Biochemist: The target is a bacterial DUF1579 domain-containing protein.

Target sequence: MESKDTYNSLINFLIGKWDNVSFEVSDGKPIKRESYPETMIGKSKHVITITAHGYKEGKDLTRDMNLEISDGQITMSQGDFSAKGSVEGNVYYLKGNHKDVEFRFRLYTMGDKYVFHRETWKDGKAQQVDMSYLIRKTKEREYYGIKKT

Starting minibinder: MDDDPTYRQELERDEETGEPVLAIDPRATRFPPESAEAYHRHVVREIAELEAIPDRNFTERVILAMLRADRAQLERVLRNGPSSTGVSRVRVE

The predicted pose of the binder on its target:
Amino acid sequence: MESKDTYNSLINFLIGKWDNVSFEVSDGKPIKRESYPETMIGKSKHVITITAHGYKEGKDLTRDMNLEISDGQITMSQGDFSAKGSVEGNVYYLKGNHKDVEFRFRLYTMGDKYVFHRETWKDGKAQQVDMSYLIRKTKEREYYGIKKT
Amino acid sequence: MDDDPTYRQELERDEETGEPVLAIDPRATRFPPESAEAYHRHVVREIAELEAIPDRNFTERVILAMLRADRAQLERVLRNGPSSTGVSRVRVE
């Protein structure tokens, strides 16, 4: 039975192995640059499991993300956090709040690559931007700089 | 990441001035036309909001530089078609 059990088009795209190349800018902190492999596995119709391999102190960081798309609208949630926004072609824009921090996300797909940005805003001021470039993994690469919590 | 040098998203320093420069892939050249128009509207709106912030901090200036690079690429694509190429290098002002 295939009715209603297929992943949405974004989850279908995201499933697989990726190399994440990112940099992070935070007010008052040094610029962080890193790269690491990520694996994304479809867990259910609307849920994808994301594992960033070796991300934290050489250990994997795993999380589940819910993505629902209907009528040009997208909703994302992880745990107690949620964000919503719009979908136009290959462009996804979402906003959400957690406590006193506003999160703004941008995702753009480009063939076998995508770009993902996360901004955090507090009291009308940008606190941090993470700019990630994701390349579908076809070979082993050298990785560098691992984010620390 | 060296496999495709035209696809960059990196914050660098100008070799001569030491000033921060954002090197961004030509992502706008990969958009279908309808997506380029939609994203251009988004980018123009976001730029206006950031330009209205007084005394922008460094994080805000990086976001603004990224959006300005995207705007320039999108306007080129919308004018000339998706064949535009090249990494954009934008000073973080």
């Amino acid at each position: 039975m295939e009715s209603k059990d297929t992943y949405n088009s974004l989850i279908n795209f995201l499933i697989g192995k990726w190399d994440n190349v990112s940099f992070e800018v935070s007010d008052g902190k040094p610029i962080k640059r890193e790269s690491y492999p990520e694996t994304m596995i479809g867990k259910s119709k609307h849920v994808i499991t994301i594992t960033a391999h070796g991300y934290k102190e050489g250990k994997d960081l795993t999380r589940d993300m819910n993505l629902e798309i209907s009528d040009g609208q997208i909703t994302m949630s992880q745990g107690d956090f949620s964000a919503k926004g719009s979908v136009e072609g290959n462009v996804y824009y979402l906003k959400g709040n957690h406590k006193d921090v506003e999160f703004r996300f941008r995702l753009y797909t480009m063939g076998d690559k995508y770009v993902f940005h996360r901004e955090t805003w507090k009291d009308g001021k940008a606190q941090q931007v993470d700019m990630s470039y994701l390349i579908r993994k076809t070979k082993e690469r050298e990785y560098y700089g691992i984010k620390k919590t | 990441m060296d496999d495709d040098p035209t696809y960059r998203q990196e914050l660098e320093r100008d070799e001569e001035t030491g000033e921060p420069v954002l090197a961004i892939d030509p992502r706008a050249t990969r958009f279908p036309p309808e997506s380029a128009e939609a994203y251009h509207r988004h980018v123009v709106r976001e730029i206006a909001e950031l330009e209205a912030i007084p005394d922008r901090n460094f994080t805000e200036r990086v976001i603004l530089a990224m959006l300005r690079a995207d705007r320039a690429q999108l306007e080129r694509v919308l004018r000339n078609g998706p064949s535009s190429t090249g990494v954009s290098r934008v000073r973080v002002e």

All structures and binding outcomes here are computational predictions, and none has been measured.

The first trial changes binder Ala38 to His. What happens?

Structural biologist: Ala38, in the first helix, rests against target Glu88. Predicted affinity is essentially unchanged, so the starting design remains the parent, the design that receives the next edit. His38 meets the same glutamate. Elsewhere, binder Tyr7 and Ser35 gain contacts while Arg41 loses its salt bridge to target Glu88, changes that may cancel out.

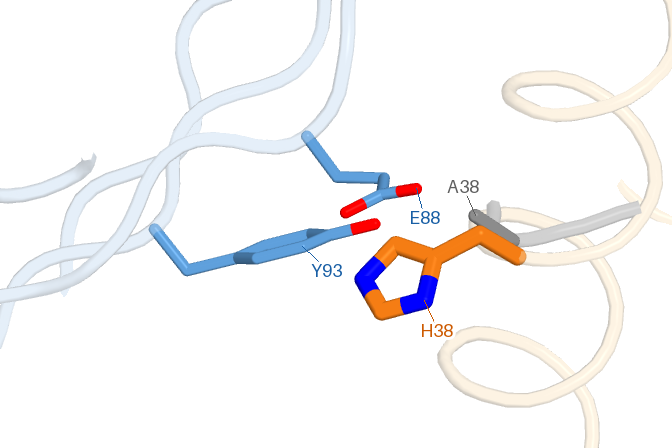
Ala38 to His near target Glu88 and Tyr93, with the old side chain gray, the new one orange and target residues blue. Only one of the repeated predictions is pictured each time, with dashes for its possible hydrogen bonds; a bond that most other predictions lack is treated as absent in the text.

Biochemist: What about its neighbour, Tyr39 to Gln?

Structural biologist: Tyr39 lies against target Val91 and Tyr108. The variant is predicted to bind far more weakly. Glutamine keeps the Val91 contact and hydrogen bonds to the backbone of target Glu88, but loses Tyr108, and the binder shifts. A polar bond probably cannot replace the ring's packing.

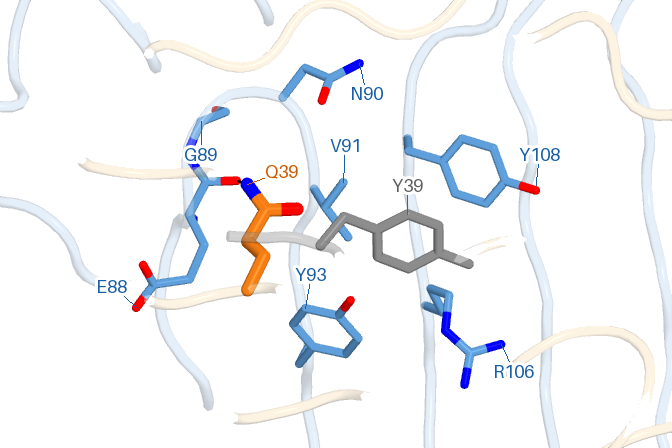
Tyr39 to Gln beside target Glu88, Val91 and Tyr108.

Biochemist: And Tyr39 to Arg?

Structural biologist: This removes the same ring from target Val91 and Tyr108, and predicted affinity again decreases sharply. Arginine reaches both residues, yet the binder moves and its Phe31 leaves target Tyr108. Together, these trials suggest that the site needs an aromatic shape as well as reach.

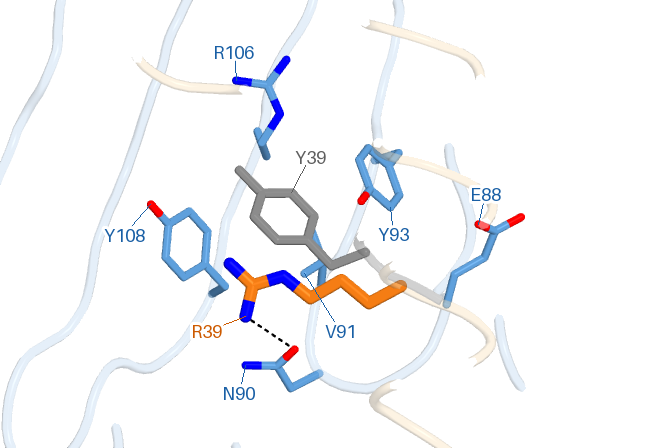
Tyr39 to Arg beside target Val91, Arg106 and Tyr108.

Biochemist: What does Val62 to Met do?

Structural biologist: Val62, in the second helix, touches target Val25. The predicted effect is strongly negative. The binder has no reliable placement, so contacts cannot explain the result, though a longer side chain may simply not fit.

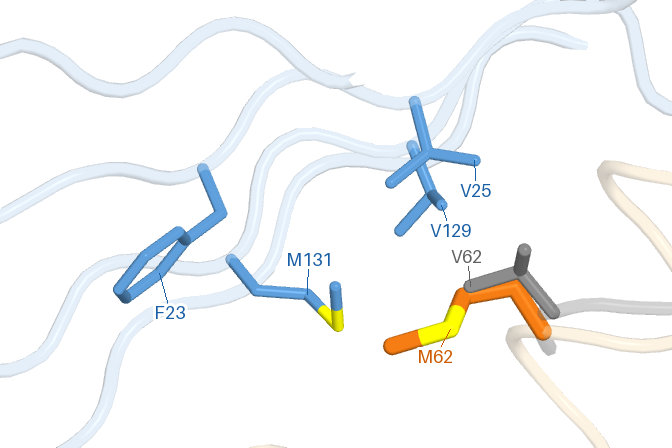
Val62 to Met near target Phe23, Val25, Val129 and Met131.

Biochemist: Suppose we combine Tyr7 to Asp, Glu10 to Ile, Asn57 to Ser and Glu60 to Arg?

Structural biologist: Tyr7, in the opening loop, touches target Lys113 and Tyr133, and Glu10, in the first strand, pairs with target Arg33. Loop residue Asn57 and second-helix Glu60 hydrogen bond to the backbone of target Ala126, and Glu60 also meets target Trp121 and Lys125. The modelled interface deteriorates greatly. The binder shifts, and although Ile10 finds target Phe23 and Tyr133, the other new residues make little contact. Losing both glutamates' salt bridges may contribute, but no edit is isolated.

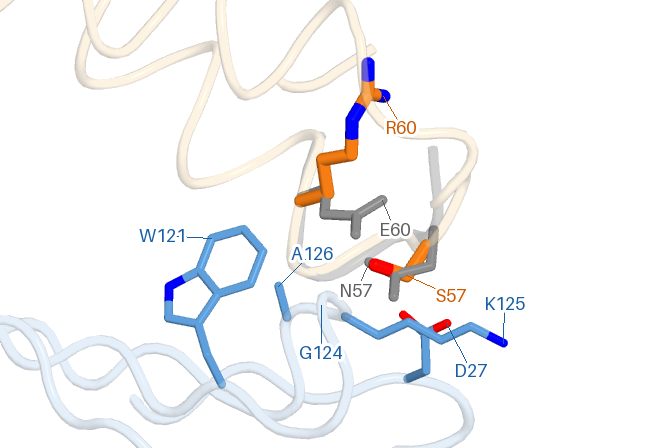
Glu60 to Arg and Asn57 to Ser near target Asp27, Lys125 and Ala126.

Biochemist: How about Tyr7 to Phe, Asp25 to Leu, Phe31 to Ser and Glu60 to Met?

Structural biologist: Tyr7 and Glu60 start with those same contacts. Asp25, in the second strand, grazes target Tyr133, and loop residue Phe31 leans on target Tyr108. This combination is predicted to bind much worse. No dependable arrangement emerges, leaving the cause unresolved.

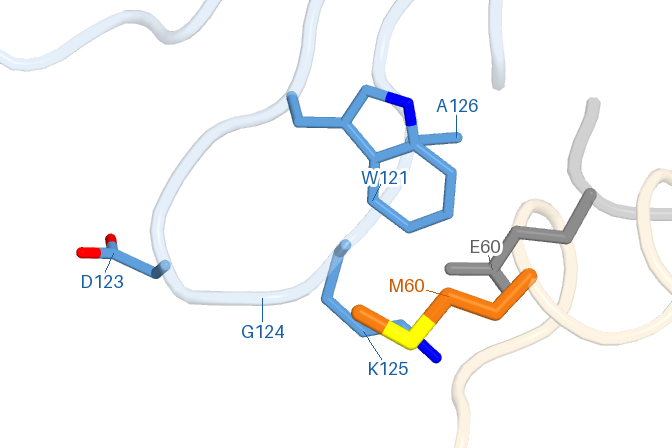
Glu60 to Met, overlaid on the parent's pose, near target Trp121, Lys125 and Ala126.

Biochemist: What follows from Gln9 to Phe?

Structural biologist: Gln9, in the first strand, contacts target Phe23, Met131 and Tyr133 and hydrogen bonds to the Met131 backbone. The predicted effect is neutral, and the parent stays. Phenylalanine retains Met131 and Tyr133, where its greasy surface may compensate for the missing bond.

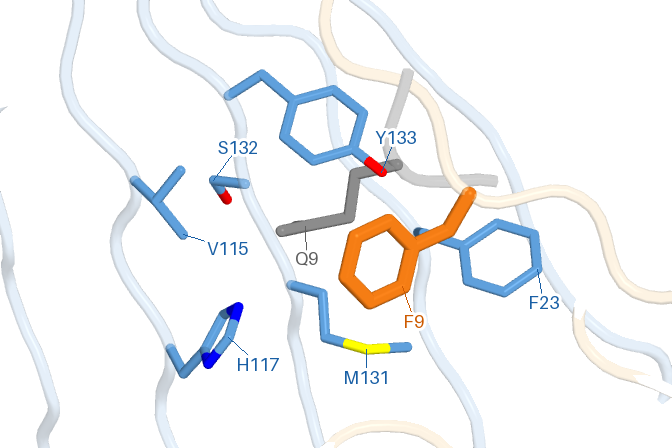
Gln9 to Phe among target Phe23, Met131 and Tyr133.

Biochemist: Take Met1 to Gln, Leu11 to Val, Leu50 to Val and Asn57 to Val together. What then?

Structural biologist: Terminal Met1 touches target Arg141, first-strand Leu11 covers target Phe23 and Ile31, and first-helix Leu50 meets target Trp121. Asn57 has its bond to target Ala126. Predicted affinity decreases steeply. Gln1 and Val50 only skim the surface, Val11 trades target Phe23 for Val25, and Val57 touches target Asp27 without the old bond. Shortened leucines and lost hydrogen bonding could both matter.

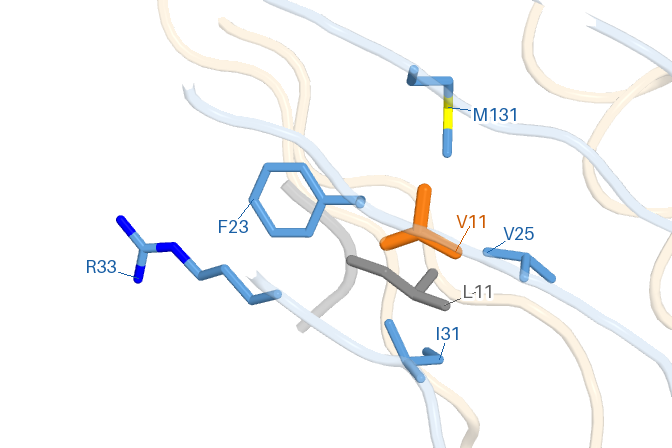
Leu11 to Val near target Phe23, Val25 and Ile31.

Biochemist: And Gln9 to Phe with Phe31 to Leu, Ile63 to Lys and Met66 to Tyr?

Structural biologist: Gln9 sits by target Met131, and Phe31 by target Tyr108. In the second helix, Ile63 contacts target Glu119 and Val129, and Met66 contacts target His117 and Met131. The design is predicted to bind much more weakly. Lys63 forms a salt bridge with Glu119 but approaches positive target Arg106, Leu31 moves to target Asn90, and Tyr66 loses His117. Since Phe9 alone is neutral, repulsion and lost packing from the other edits are likelier causes.

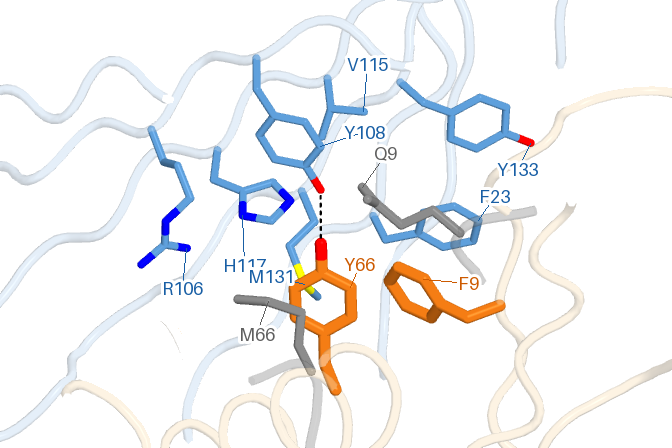
Gln9 to Phe and Met66 to Tyr near target Phe23, His117 and Met131.

Biochemist: What about Glu12 to Gly, Arg27 to Asp, Phe31 to Tyr and Leu67 to Phe?

Structural biologist: First-strand Glu12 has no stable partner, loop residue Arg27 touches target Tyr108 and Met110, and Phe31 shares Tyr108. Second-helix Leu67 brushes target Arg106. The predicted effect is large and negative. Phe67 settles against Arg106, but the binder shifts, Asp27 disengages and Tyr31 hardly reaches Tyr108. Loosening that loop is one plausible cause, and glycine might also destabilize the strand.

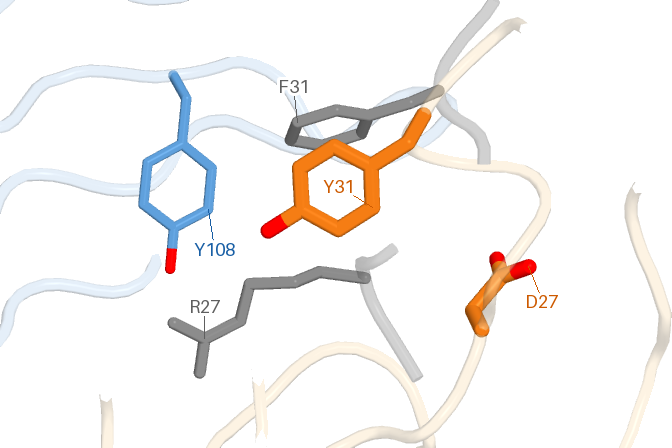
Arg27 to Asp and Phe31 to Tyr near target Tyr108, with the parent overlaid on the variant's pose.

Biochemist: How does Phe31 to Trp fare?

Structural biologist: The loop's phenylalanine rests on target Tyr108. With tryptophan the design is predicted to bind more tightly, and it becomes the parent. Trp31 keeps that partner, probably covering it more fully with its larger ring. Farther away, binder Asp4 gains a salt bridge to target Arg141, and binder Tyr7 reaches target Val115.

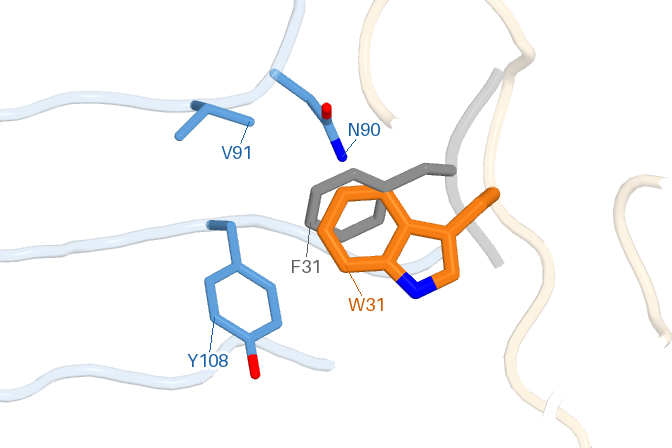
Phe31 to Trp beside target Asn90, Val91 and Tyr108.

Biochemist: On that parent, what does Asp4 to Ile do?

Structural biologist: Asp4, in the opening loop, holds that bridge to target Arg141. Predicted affinity decreases. Isoleucine only grazes target Val21, and binder Gln9 loses its bond to the target backbone. The charge pair seems to help anchor this end of the binder.

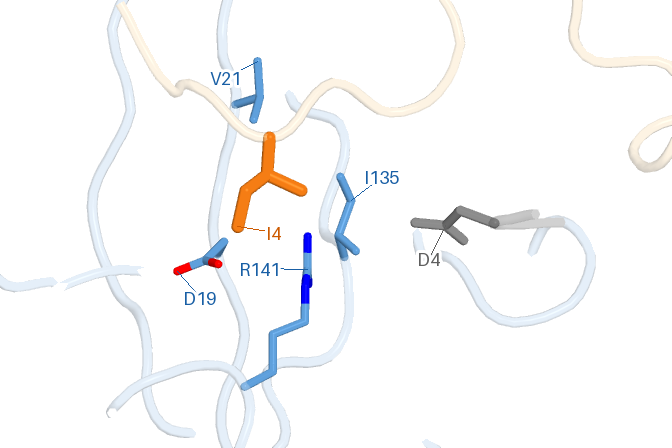
Asp4 to Ile near target Val21 and Arg141, with the parent overlaid on the variant's pose.

Biochemist: And Leu22 to Glu?

Structural biologist: Leu22, in the second strand, lies against target Phe23 and Met131. The modelled interface deteriorates badly. Glutamate finds no lasting partner, the binder moves, and its Asp4 and Tyr7 lose contacts. This nonpolar patch probably cannot repay the cost of taking a charge out of water.

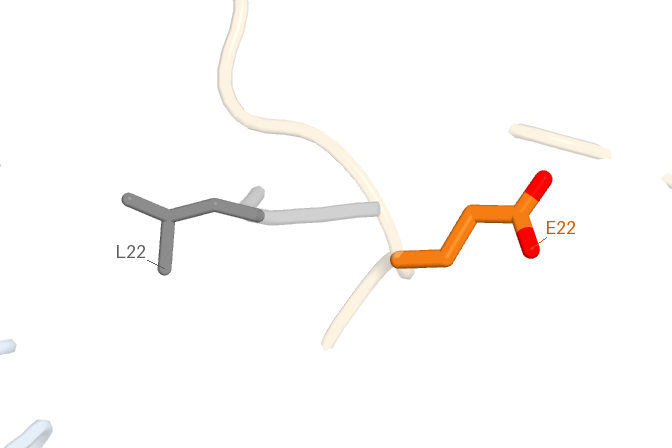
Leu22 to Glu, with the parent overlaid on the variant's pose and no target residue near enough to draw.

Biochemist: What happens with Thr6 to Ile, Gln9 to Phe, Ala23 to Glu and Thr59 to Val?

Structural biologist: Thr6, in the opening loop, skims target Lys113 and Ile135. Gln9 has its original partners, while second-strand Ala23 has no steady one. Thr59, in the second helix, lies along target Ala126 through Val129. The predicted effect is positive, and all four edits pass into the parent.

The binder repositions, with Ile6 touching target Asp19, Asn20, Val21, Ile135 and Arg141. The Phe9 backbone hydrogen bonds to target Arg33, and Val59 adds target Ser26 and Asp27. Broader packing by the threonines' nonpolar replacements may explain the gain, though no single edit can take the credit.

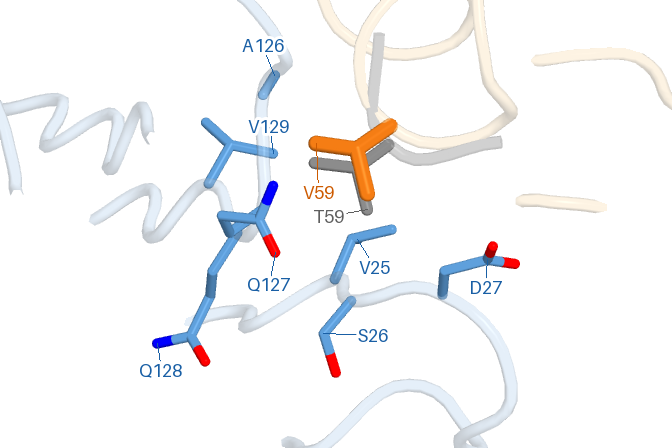
Thr59 to Val between target Ser26, Asp27 and Ala126 through Val129.

Biochemist: What about Glu10 to Arg?

Structural biologist: This strand glutamate forms a salt bridge with target Arg33. The variant is predicted to bind worse. Arg10 lies against target Phe23 instead, and binder Phe9 loses its backbone bond to Arg33. New contacts from binder Arg8 apparently cannot make up for the lost charge complementarity.

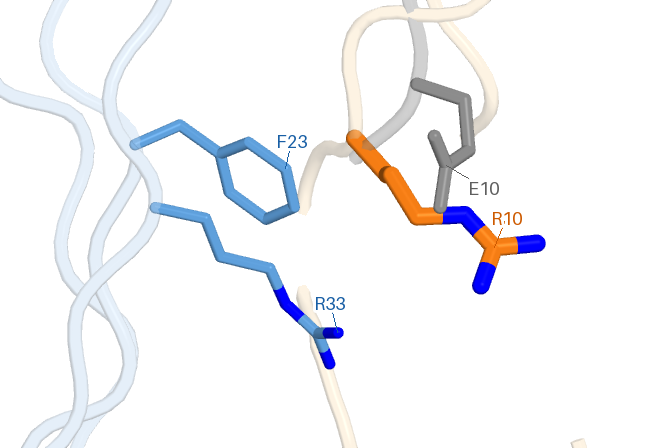
Glu10 to Arg near target Phe23 and Arg33.

Biochemist: And Asn57 to Thr?

Structural biologist: Asn57, just before the second helix, hydrogen bonds to the backbone of target Ala126. The modelled interface improves, making this the parent. Threonine keeps the bond and adds packing against target Lys125, while binder Met1 and Asp4 gain distant contacts. Having both a hydroxyl and a methyl may suit this site. Serine and valine each lack one and lose the bond, although their trials include other edits.

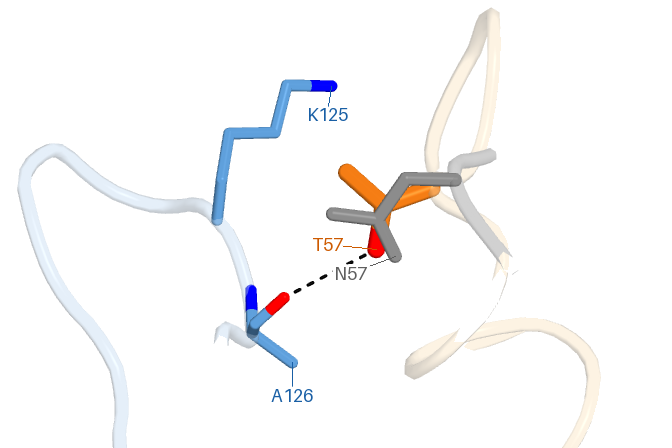
Asn57 to Thr beside target Lys125 and Ala126.

Biochemist: How about Asp4 to Tyr, His42 to Tyr, Val59 to Glu and Glu60 to His?

Structural biologist: Asp4 now engages target Val21, Arg141 and Tyr144, and first-helix His42 meets target Val91, Tyr93 and Arg106. Val59 and Glu60 hold the target segment around Ala126. Predicted affinity decreases greatly. Tyr42 keeps a hydrogen bond to Arg106, and Glu59 bonds to the target backbone at Asp27 and Gly28. However, Tyr4 disengages and His60 retains only target Trp121. Those lost anchors probably outweigh the gains.

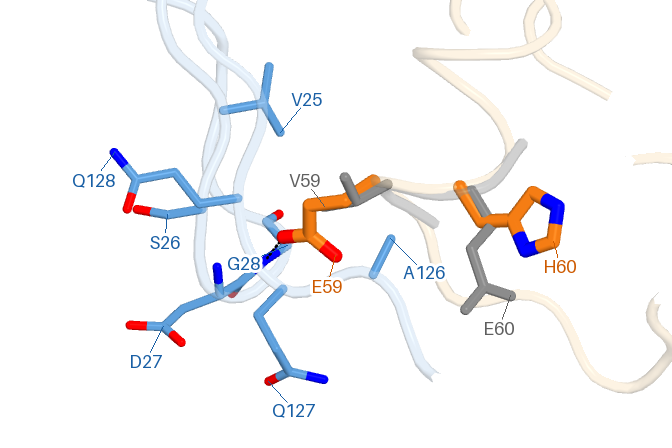
Val59 to Glu and Glu60 to His near target Asp27, Gly28 and Ala126.

Biochemist: What does Phe9 to Leu do?

Structural biologist: Phe9 now contacts target Phe23, Val25, Ile31 and Met131. Predicted affinity stays about level, so the parent is kept. Leucine preserves Phe23, Met131 and the backbone bond to target Arg33, suggesting that a ring is optional here.

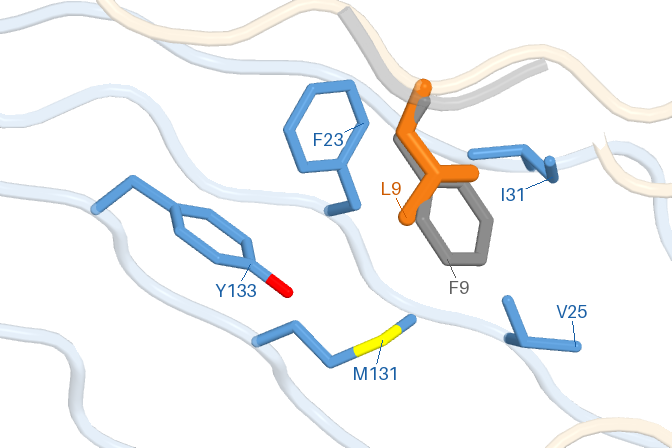
Phe9 to Leu among target Phe23, Val25, Ile31 and Met131.

Biochemist: Which design comes out best overall?

Structural biologist: The one carrying Thr6 to Ile, Gln9 to Phe, Ala23 to Glu, Phe31 to Trp, Asn57 to Thr and Thr59 to Val. It is predicted to bind far better than the start, with a confidently modelled interface.

Its sequence: MDDDPIYRFELERDEETGEPVLEIDPRATRWPPESAEAYHRHVVREIAELEAIPDRTFVERVILAMLRADRAQLERVLRNGPSSTGVSRVRVE

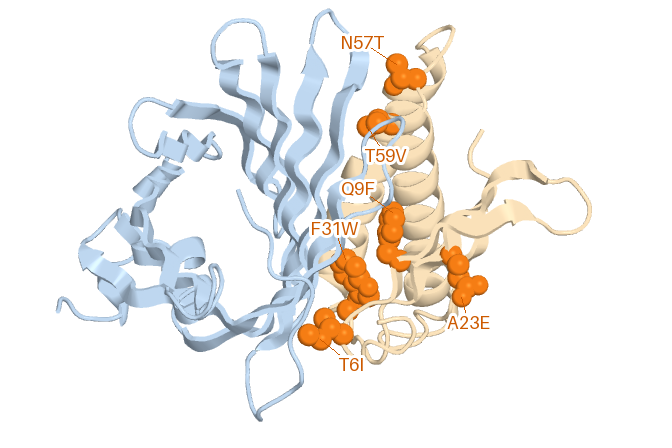
The whole final complex, with the target pale blue, the binder pale orange and side chains differing from the start as orange spheres.

Biochemist: So what does this target want from a binder?

Structural biologist: The predictions favor aromatic rings against target Tyr108, supplied by binder Trp31 and Tyr39, and acidic residues at binder positions 4 and 10, facing target Arg141 and Arg33. They also favor leucine over glutamate at binder position 22, compact Val62 against target Val25, and Thr57 bonding to the backbone of target Ala126. Binder position 9 is more tolerant.

Support for binder Ile6 and Val59 comes only from combined edits. The same caution applies to keeping binder Glu60, with its hydrogen bond, and the nonpolar Leu11, Leu50, Ile63 and Met66.

In the binder, the predictions argue against swapping Tyr39 for a flexible polar side chain, lengthening Val62, removing or reversing the acidic anchors, or presenting a charge to the target's nonpolar patch around Phe23 and Met131.